# Stepwise side-chain swaps in a nanobody against a bacterial pyrophosphokinase

The target is 2-amino-4-hydroxy-6-hydroxymethyldihydropteridine pyrophosphokinase from Bacteroidia.

Target sequence: MARALVLLGGNEAKTRRLIELAVEKIDLEIGNIVRRSSLYESAPWGFESDSNFLNCVIEVYIENIEPQSLLNKVLGIEKELGRKRQAAGGYLSRPIDIDILFIDNMVIETEKLRLPHPRLHLRRFTLLPLNEYWSDWYHPVLGKTLSELLNECEDRGFVQRLA

Starting nanobody, the first template, numbered sequentially along the chain: QVQLQESGGGLVQAGGSLRLSCAASGTISSMYAIGWYRQAPGKERELVAGIFGDGSIKYADSVKSRFTISRDNAKNTVYLQMNSLKPEDTAVYYCAAQLRRRAFGPYWGQGTQVTVSS

Predicted structure:
Amino acid sequence: MARALVLLGGNEAKTRRLIELAVEKIDLEIGNIVRRSSLYESAPWGFESDSNFLNCVIEVYIENIEPQSLLNKVLGIEKELGRKRQAAGGYLSRPIDIDILFIDNMVIETEKLRLPHPRLHLRRFTLLPLNEYWSDWYHPVLGKTLSELLNECEDRGFVQRLA
Amino acid sequence: QVQLQESGGGLVQAGGSLRLSCAASGTISSMYAIGWYRQAPGKERELVAGIFGDGSIKYADSVKSRFTISRDNAKNTVYLQMNSLKPEDTAVYYCAAQLRRRAFGPYWGQGTQVTVSS
Repeated sequence: MARALVLLGGNEAKTRRLIELAVEKIDLEIGNIVRRSSLYESAPWGFESDSNFLNCVIEVYIENIEPQSLLNKVLGIEKELGRKRQAAGGYLSRPIDIDILFIDNMVIETEKLRLPHPRLHLRRFTLLPLNEYWSDWYHPVLGKTLSELLNECEDRGFVQRLA
Repeated sequence: QVQLQESGGGLVQAGGSLRLSCAASGTISSMYAIGWYRQAPGKERELVAGIFGDGSIKYADSVKSRFTISRDNAKNTVYLQMNSLKPEDTAVYYCAAQLRRRAFGPYWGQGTQVTVSS
């Protein structure tokens, strides 16, 4: 049995509902959801839209893990929940993002999948929910716990846990 | 995963013009946004201009009407035309790319120096 940490989020009015639907689909199609962080609200940064983001982290137990299969299932759920016409100019926006952050201590470096997620340590909107239950989780590439990564994070953006 | 290479910086007299280029390794029309930030000595890095995947454009108030951002999707290149340059435009200019709406932070270029002399 493998433990996966997965980030769910978006910045639309229906994001809370979409997160609930994604959790239900993950539980049905991927594995048991054994732990879920609070929702965290964060301000847009840089080019981001004017709407705040909501994010949470879930822990999923998966009996017969195959990392590429997990990625394919996650992408399928994103597609199912977020069917949209392609925007003019080629960009396709998704109303919900589902990112695999860790699968146990696996290190994967393929064109399609990188684990641990290569940029999870750069933003407080990711590190704060991770630190709610997984502060002692060890990052196998950076050689630090998630609490140490949070302490080092240079992101100063607004992030607030929601009640 | 995305490499960005700036060019076109240099020394210019006040009132002059420069054109910056940013070559991207990825398909820029499929990105959420690509554009320019700048950082003057002792100041925070700030947004200058961005162009979104749908073609919409955003400028900082301090550069409106003087700077023009554009892109060439076939060359995967973004340009910043800077006219009527002022000494306060002196900074390192960074190309930045954001692949998705929810960002883990932008990808940054190495930066190119722009110096506007009085």

Every structure and every outcome described here is computed, not measured.

1. The first design carries S29W, M31R and G35N in CDR1 and D54S in CDR2. What this set does to predicted binding is weaken it, so the template stays unchanged. In the template, S29 pairs backbone to backbone with the target's Y91, while M31, G35 and D54 only graze Y91, F47 and A88 of the target. The variant gives no reliable pose, so its new contacts are unknown. One possible reason is that the bulk of tryptophan disturbs the close backbone pairing at position 29, but the swaps are not separated.

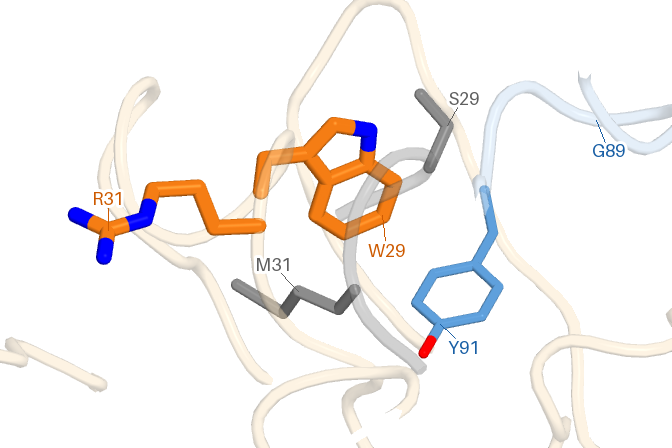
Close-up of S29W and M31R laid onto the earlier design's pose, near target residues G89 and Y91, with old side chains gray, new ones orange and the target blue. Only one of the repeated predictions is pictured each time, with dashes for its possible hydrogen bonds; some don't hold up in repeat predictions, and the text doesn't count them.

2. The second design joins S29Q in CDR1 to F104R in CDR3. The model says the pair weakens the interface with the target, and neither swap is kept. The template's F104 lies against the target's L7, L120 and F125, and also meets D99, H117, R119 and T126. No trustworthy pose shows where R104 goes. Arginine is charged and lacks an aromatic ring, so it is probably a poor stand-in for phenylalanine in this largely apolar setting.

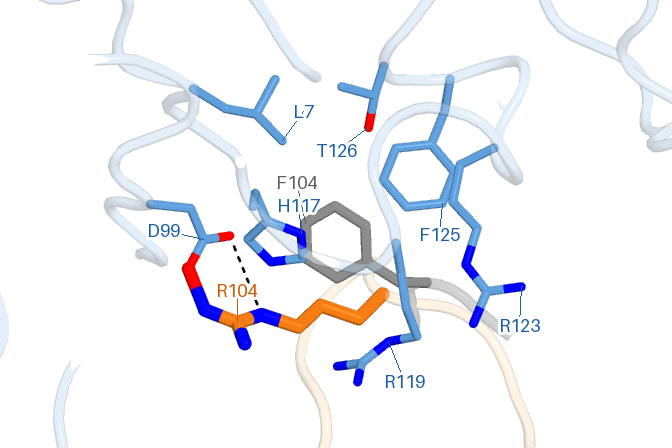
Close-up of F104R, with target residues L7, D99, H117, R119, R123, F125 and T126.

3. Next come A33L in CDR1 and A103V in CDR3. Adding them to the binder should make binding weaker, according to the prediction, and the template is retained. A33 packs against the target's F47, and the backbone of A103 hydrogen-bonds to the target's R123. Both swaps enlarge an apolar side chain without changing its character, so crowding is a plausible cause. The modelled pose is too uncertain to confirm it or to say which swap matters.

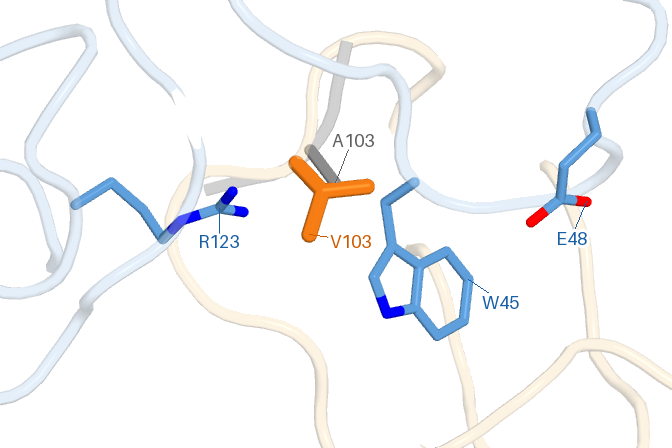
Close-up of A103V, with target residues W45, E48 and R123.

4. This design combines F52Q in CDR2 with R101T, R102N and A103Y in CDR3. What the combination does to predicted binding is weaken it, and the template again stands. F52 packs on the target's F47. R101 forms a salt bridge with E12, and R102 forms salt bridges with D97 and D99 and hydrogen-bonds to N55, all on the target. Threonine and asparagine carry no charge, so losing those ionic contacts is a likely cost, though no dependable pose is available and the swaps came together.

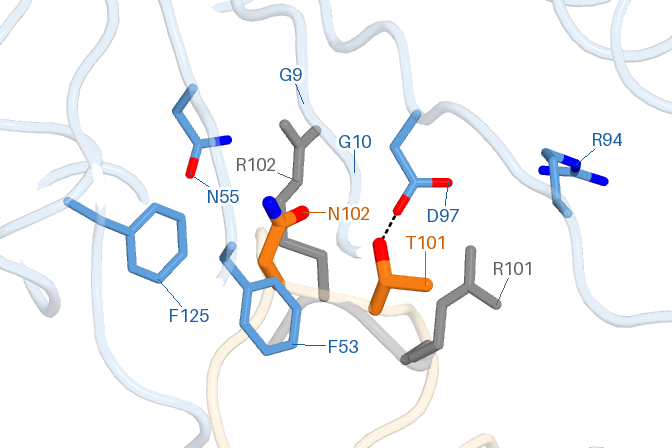
Close-up of R101T and R102N, with target residues G9, G10, F53, N55, R94, D97 and F125.

5. A103Q and F104L, neighbours in CDR3, are tried together. The model says they weaken the interface with the target, so both are set aside. A103 contributes a backbone hydrogen bond to the target's R123, and F104 fills the space between L7, L120, F125 and nearby target residues. Leucine is still apolar, but it is smaller than phenylalanine and has no ring, which may leave that space less well filled. The new pose is unreliable, and A103Q may share the blame.

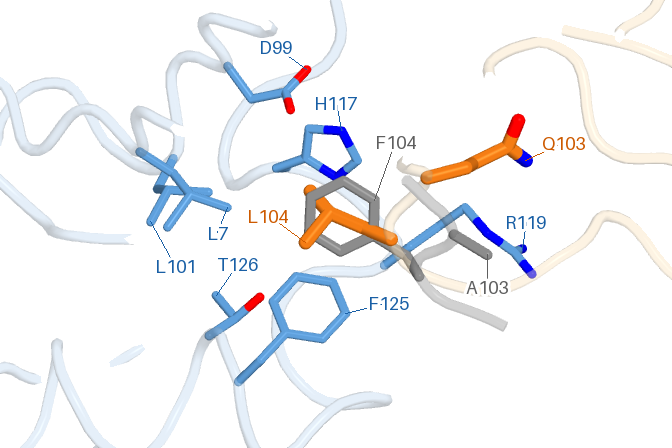
Close-up of A103Q and F104L, with target residues L7, D99, L101, H117, R119, F125 and T126.

6. Y32F in CDR1 now accompanies F104N in CDR3. Adding these swaps to the binder should make binding weaker, by the model's estimate, and the template does not change. Y32 packs on the target's E48 and Y91, and phenylalanine differs from it only by lacking the hydroxyl. F104N is the more drastic change, putting a small polar side chain where an aromatic one met L7, L120 and F125 of the target. That mismatch is the likelier problem, but there is no confident model to test it.

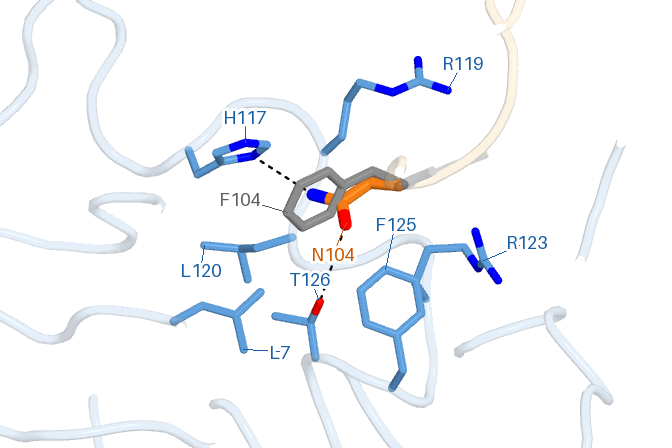
Close-up of F104N, with target residues L7, H117, R119, L120, R123, F125 and T126.

7. Four CDR3 swaps follow: A96V, F104Q, P106M and Y107Q. What they do to predicted binding is weaken it, and none is carried forward. In the template, A96 packs on the target's F47, P106 on W45 and Y107 on R119, while F104 occupies its apolar surroundings. Glutamine at 104 and 107 replaces two aromatic rings with polar chains, a plausible loss of packing. With no settled pose, the individual contributions stay unknown.

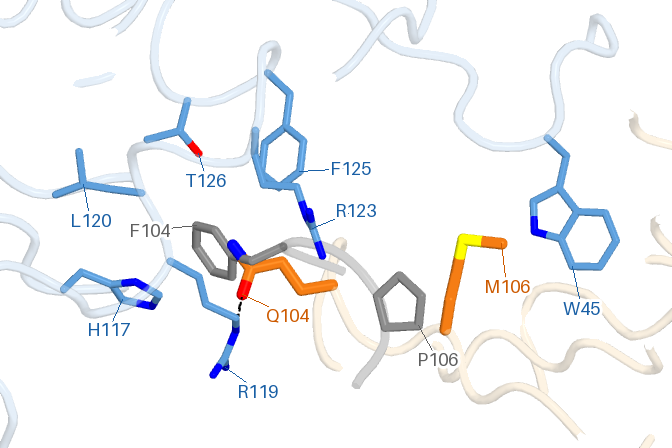
Close-up of F104Q and P106M, with target residues W45, H117, R119, L120, R123, F125 and T126.

8. A103I and F104W change the same CDR3 neighbours again. The model says this pair strengthens the interface with the target, and both swaps enter the template. The binder shifts in its modelled pose. I103 now packs on the target's D99, H117 and L120, while W104 moves to H117, P118 and R119 and hydrogen-bonds to H117. R100 gives up its salt bridge with the target's D99. The gain may come from isoleucine supplying apolar packing that alanine could not, but the two swaps are not isolated.

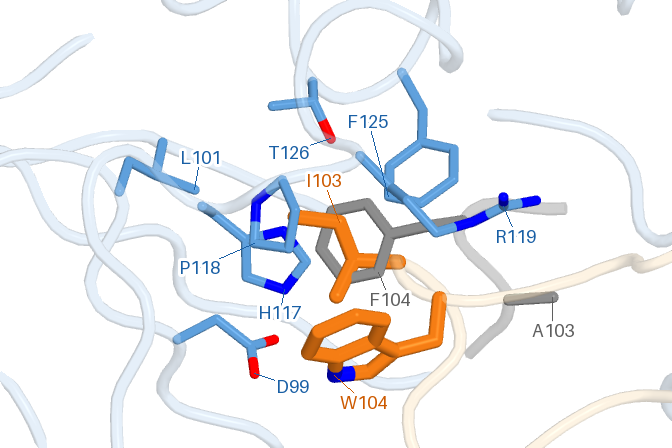
Close-up of A103I and F104W, with target residues D99, L101, H117, P118, R119, F125 and T126.

9. On this new template, I34L in CDR1 joins L99G, R100L and W104E in CDR3. Adding all four to the binder should make binding tighter, the model predicts, and all four are kept. L100 packs on the target's L92 and retains its backbone hydrogen bond to R94, an apolar match that may help. L34 and G99 make only slight contact with F47 and R94 of the target. E104 loses tryptophan's packing and merely grazes R119, so the contacts do not explain what it contributes.

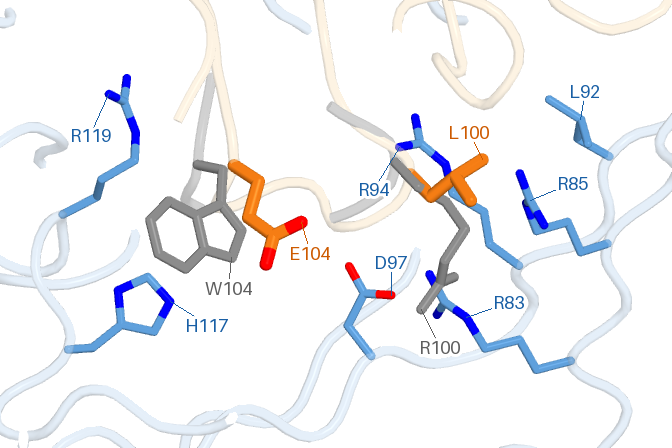
Close-up of R100L and W104E, with target residues R83, R85, L92, R94, D97, H117 and R119.

10. G50I in CDR2 is combined with G99T, G105A and Y107L in CDR3. What this group does to predicted binding is weaken it greatly, and the template is kept. The three glycines touch the target only lightly: G50 at F47, G99 at R94, and G105 at R119 and R123. Y107 packs on R119, and leucine offers no aromatic ring for that contact. This may contribute, as may added bulk at the glycines, but the variant's pose is not dependable.

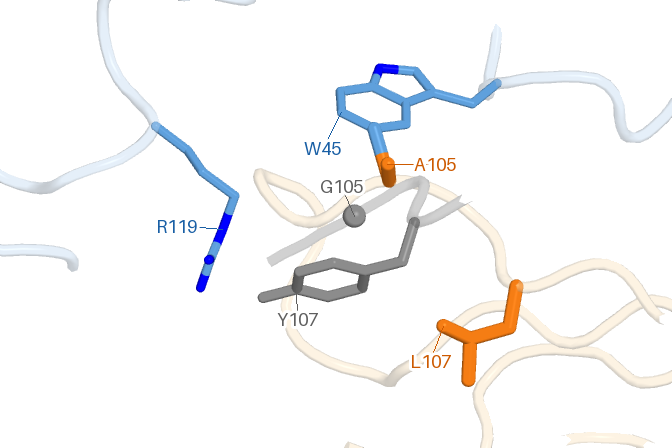
Close-up of G105A and Y107L, with target residues W45 and R119.

11. L34M in CDR1 is tried with Q98M, L100S and I103E in CDR3. The model says these swaps greatly weaken the interface with the target, and they are discarded. L100 packs on the target's L92, and I103 packs on H117 and R119. Serine and glutamate turn both apolar side chains polar, and glutamate adds a charge, so lost apolar packing is a reasonable suspicion. No reliable pose is available, and L34M and Q98M remain possible contributors.

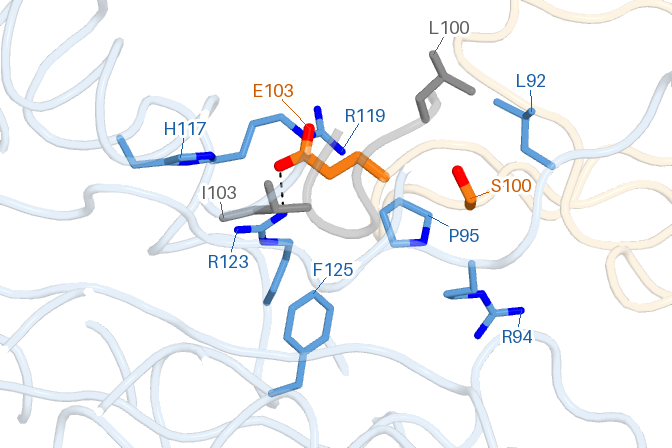
Close-up of L100S and I103E, with target residues L92, R94, P95, H117, R119, R123 and F125.

12. Y32F returns, now with D54N and K58S in CDR2 and G99S in CDR3. Adding the four to the binder should make binding much weaker, on the model's reckoning, and the template is unchanged. F32 loses Y32's packing on the target's E48 and R94. N54 only skims Q86 and G90, where D54 packed on Y91. R101 also loses its hydrogen bond to the backbone of the target's I98. These losses point the right way, but they do not clearly account for so large a drop.

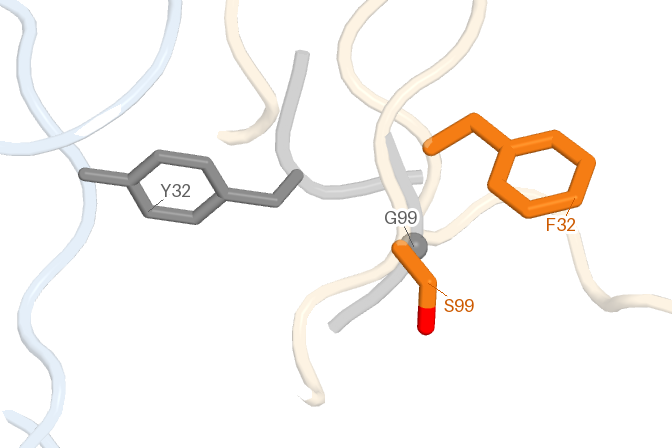
Close-up of Y32F and G99S, the old binder laid onto the new pose, with no target residue near enough to be drawn.

13. Y32F appears once more, this time with F52K in CDR2. What the pair does to predicted binding is strengthen it, and both swaps join the template. F32 keeps its packing on the target's R94 but leaves E48. K52 still packs on F47, as F52 did, and adds packing on E48 and a side-chain hydrogen bond to the backbone of F47. Lysine's positive charge plausibly suits the negative E48. The pair is not separated, but Y32F is evidently compatible with a better prediction.

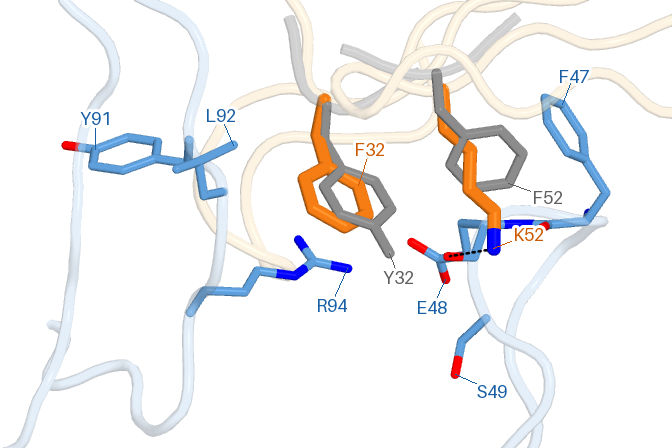
Close-up of Y32F and F52K, with target residues F47, E48, S49, Y91, L92 and R94.

14. L34H in CDR1 is paired with K52S in CDR2. The model says the pair weakens the interface with the target, so K52 and L34 stay. H34 still only skims the target's F47. S52 hydrogen-bonds to the backbone of S49 but gives up K52's contacts with F47 and E48. Serine is short and uncharged, which probably explains part of the loss. Y37 also loses its packing on the target's W45, and new contacts by K58, A96 and Q98 evidently do not compensate.

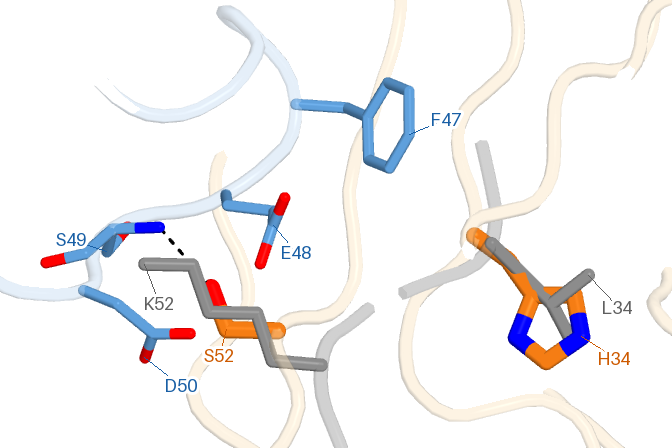
Close-up of L34H and K52S, the old binder laid onto the new pose, with target residues F47, E48, S49 and D50.

15. S30R and M31F alter adjacent CDR1 positions. Adding them to the binder should make binding essentially no different, according to the model, and the template is left as it was. S30 lightly touches the target's R85 and G89, whereas R30 brings a positive charge close to that of R85. This offers no obvious benefit. Position 31 makes no lasting contact with the target before or after the swap, in keeping with the small effect.

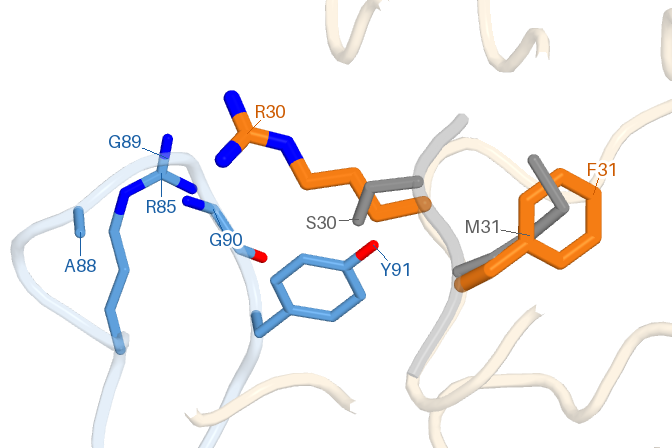
Close-up of S30R and M31F, with target residues R85, A88, G89, G90 and Y91.

16. G50F in CDR2 is combined with A96S in CDR3. What the two swaps do to predicted binding is weaken it, and neither is retained. F50 gains packing on the target's F47, but K52 loses its packing on F47 and E48. S96 packs on F47, where A96 packed on W45. The large ring at position 50 may crowd out K52, making the new contact a poor exchange, although A96S could also contribute.

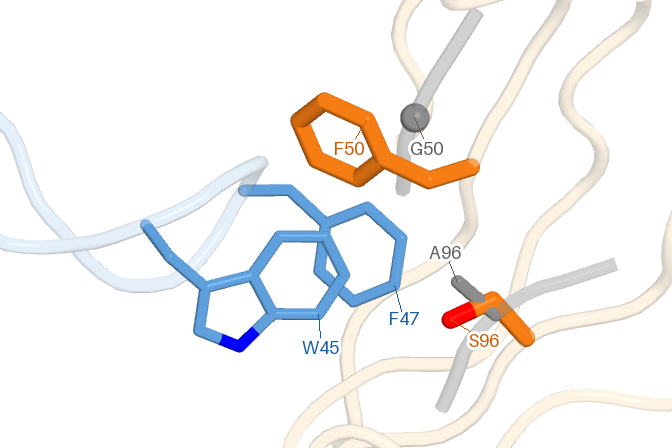
Close-up of G50F and A96S, with target residues W45 and F47.

17. G50L in CDR2 comes with R102I in CDR3. The model says they greatly weaken the interface with the target, and the template stands. L50 packs on the target's F47, but K52 no longer does. I102 keeps the packing on F53 and F125 and the backbone hydrogen bond to D97. It loses R102's side-chain hydrogen bonds to S42, N55 and the backbone of A43. Isoleucine's side chain cannot form such bonds, a likely part of the cost.

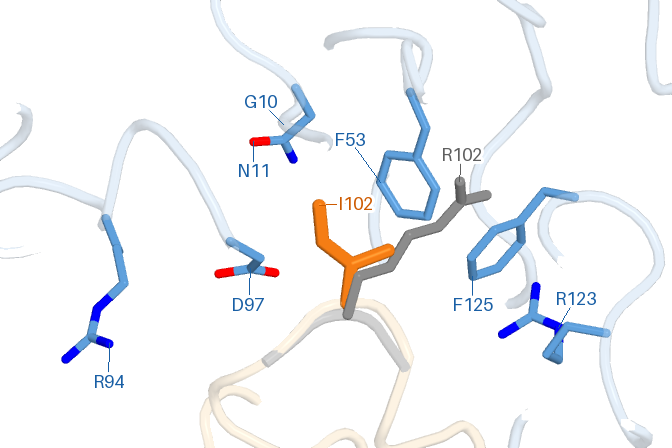
Close-up of R102I, with target residues G10, N11, F53, R94, D97, R123 and F125.

The overall best is the template from design 13, which carries Y32F, I34L, F52K, L99G, R100L, A103I and F104E relative to the start. It is predicted to bind far better than the starting nanobody, with moderate confidence in the modelled interface.

Final sequence: QVQLQESGGGLVQAGGSLRLSCAASGTISSMFALGWYRQAPGKERELVAGIKGDGSIKYADSVKSRFTISRDNAKNTVYLQMNSLKPEDTAVYYCAAQGLRRIEGPYWGQGTQVTVSS

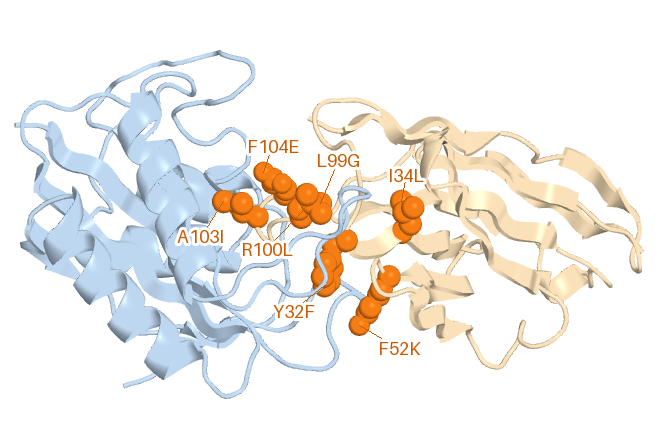
The whole final complex, with the target pale blue, the binder pale orange and the side chains that differ from the start shown as orange spheres.

**What this target wants from a binder.** The predictions favor a CDR3 that mixes charge with apolar packing. R102 is best left as arginine, since it reaches the target's S42, N55 and A43, and both replacements tried there sit in weaker designs. R101 forms modelled salt bridges with the target's E78 and D99, and its one replacement also came in a weaker design. Position 103 favors isoleucine, which packs on D99, H117 and F125. Valine, tyrosine and glutamine failed there in the earlier pose and glutamate in the later one, always alongside other swaps. Position 100 favors leucine over serine, and Y107 should keep its aromatic ring against R119.

In CDR2, a long, positively charged side chain at 52 suits the target's F47 and E48, while position 50 is best kept as glycine, because every larger apolar residue tried there came in a weaker design. Position 104 calls for caution: polar replacements failed in the original pose, yet glutamate belongs to the best design after the shift, for reasons the contacts leave open. Positions 30 and 31 appear tolerant and offer little to gain. Since most swaps were tested in groups, these preferences are predictions still to be tested one at a time.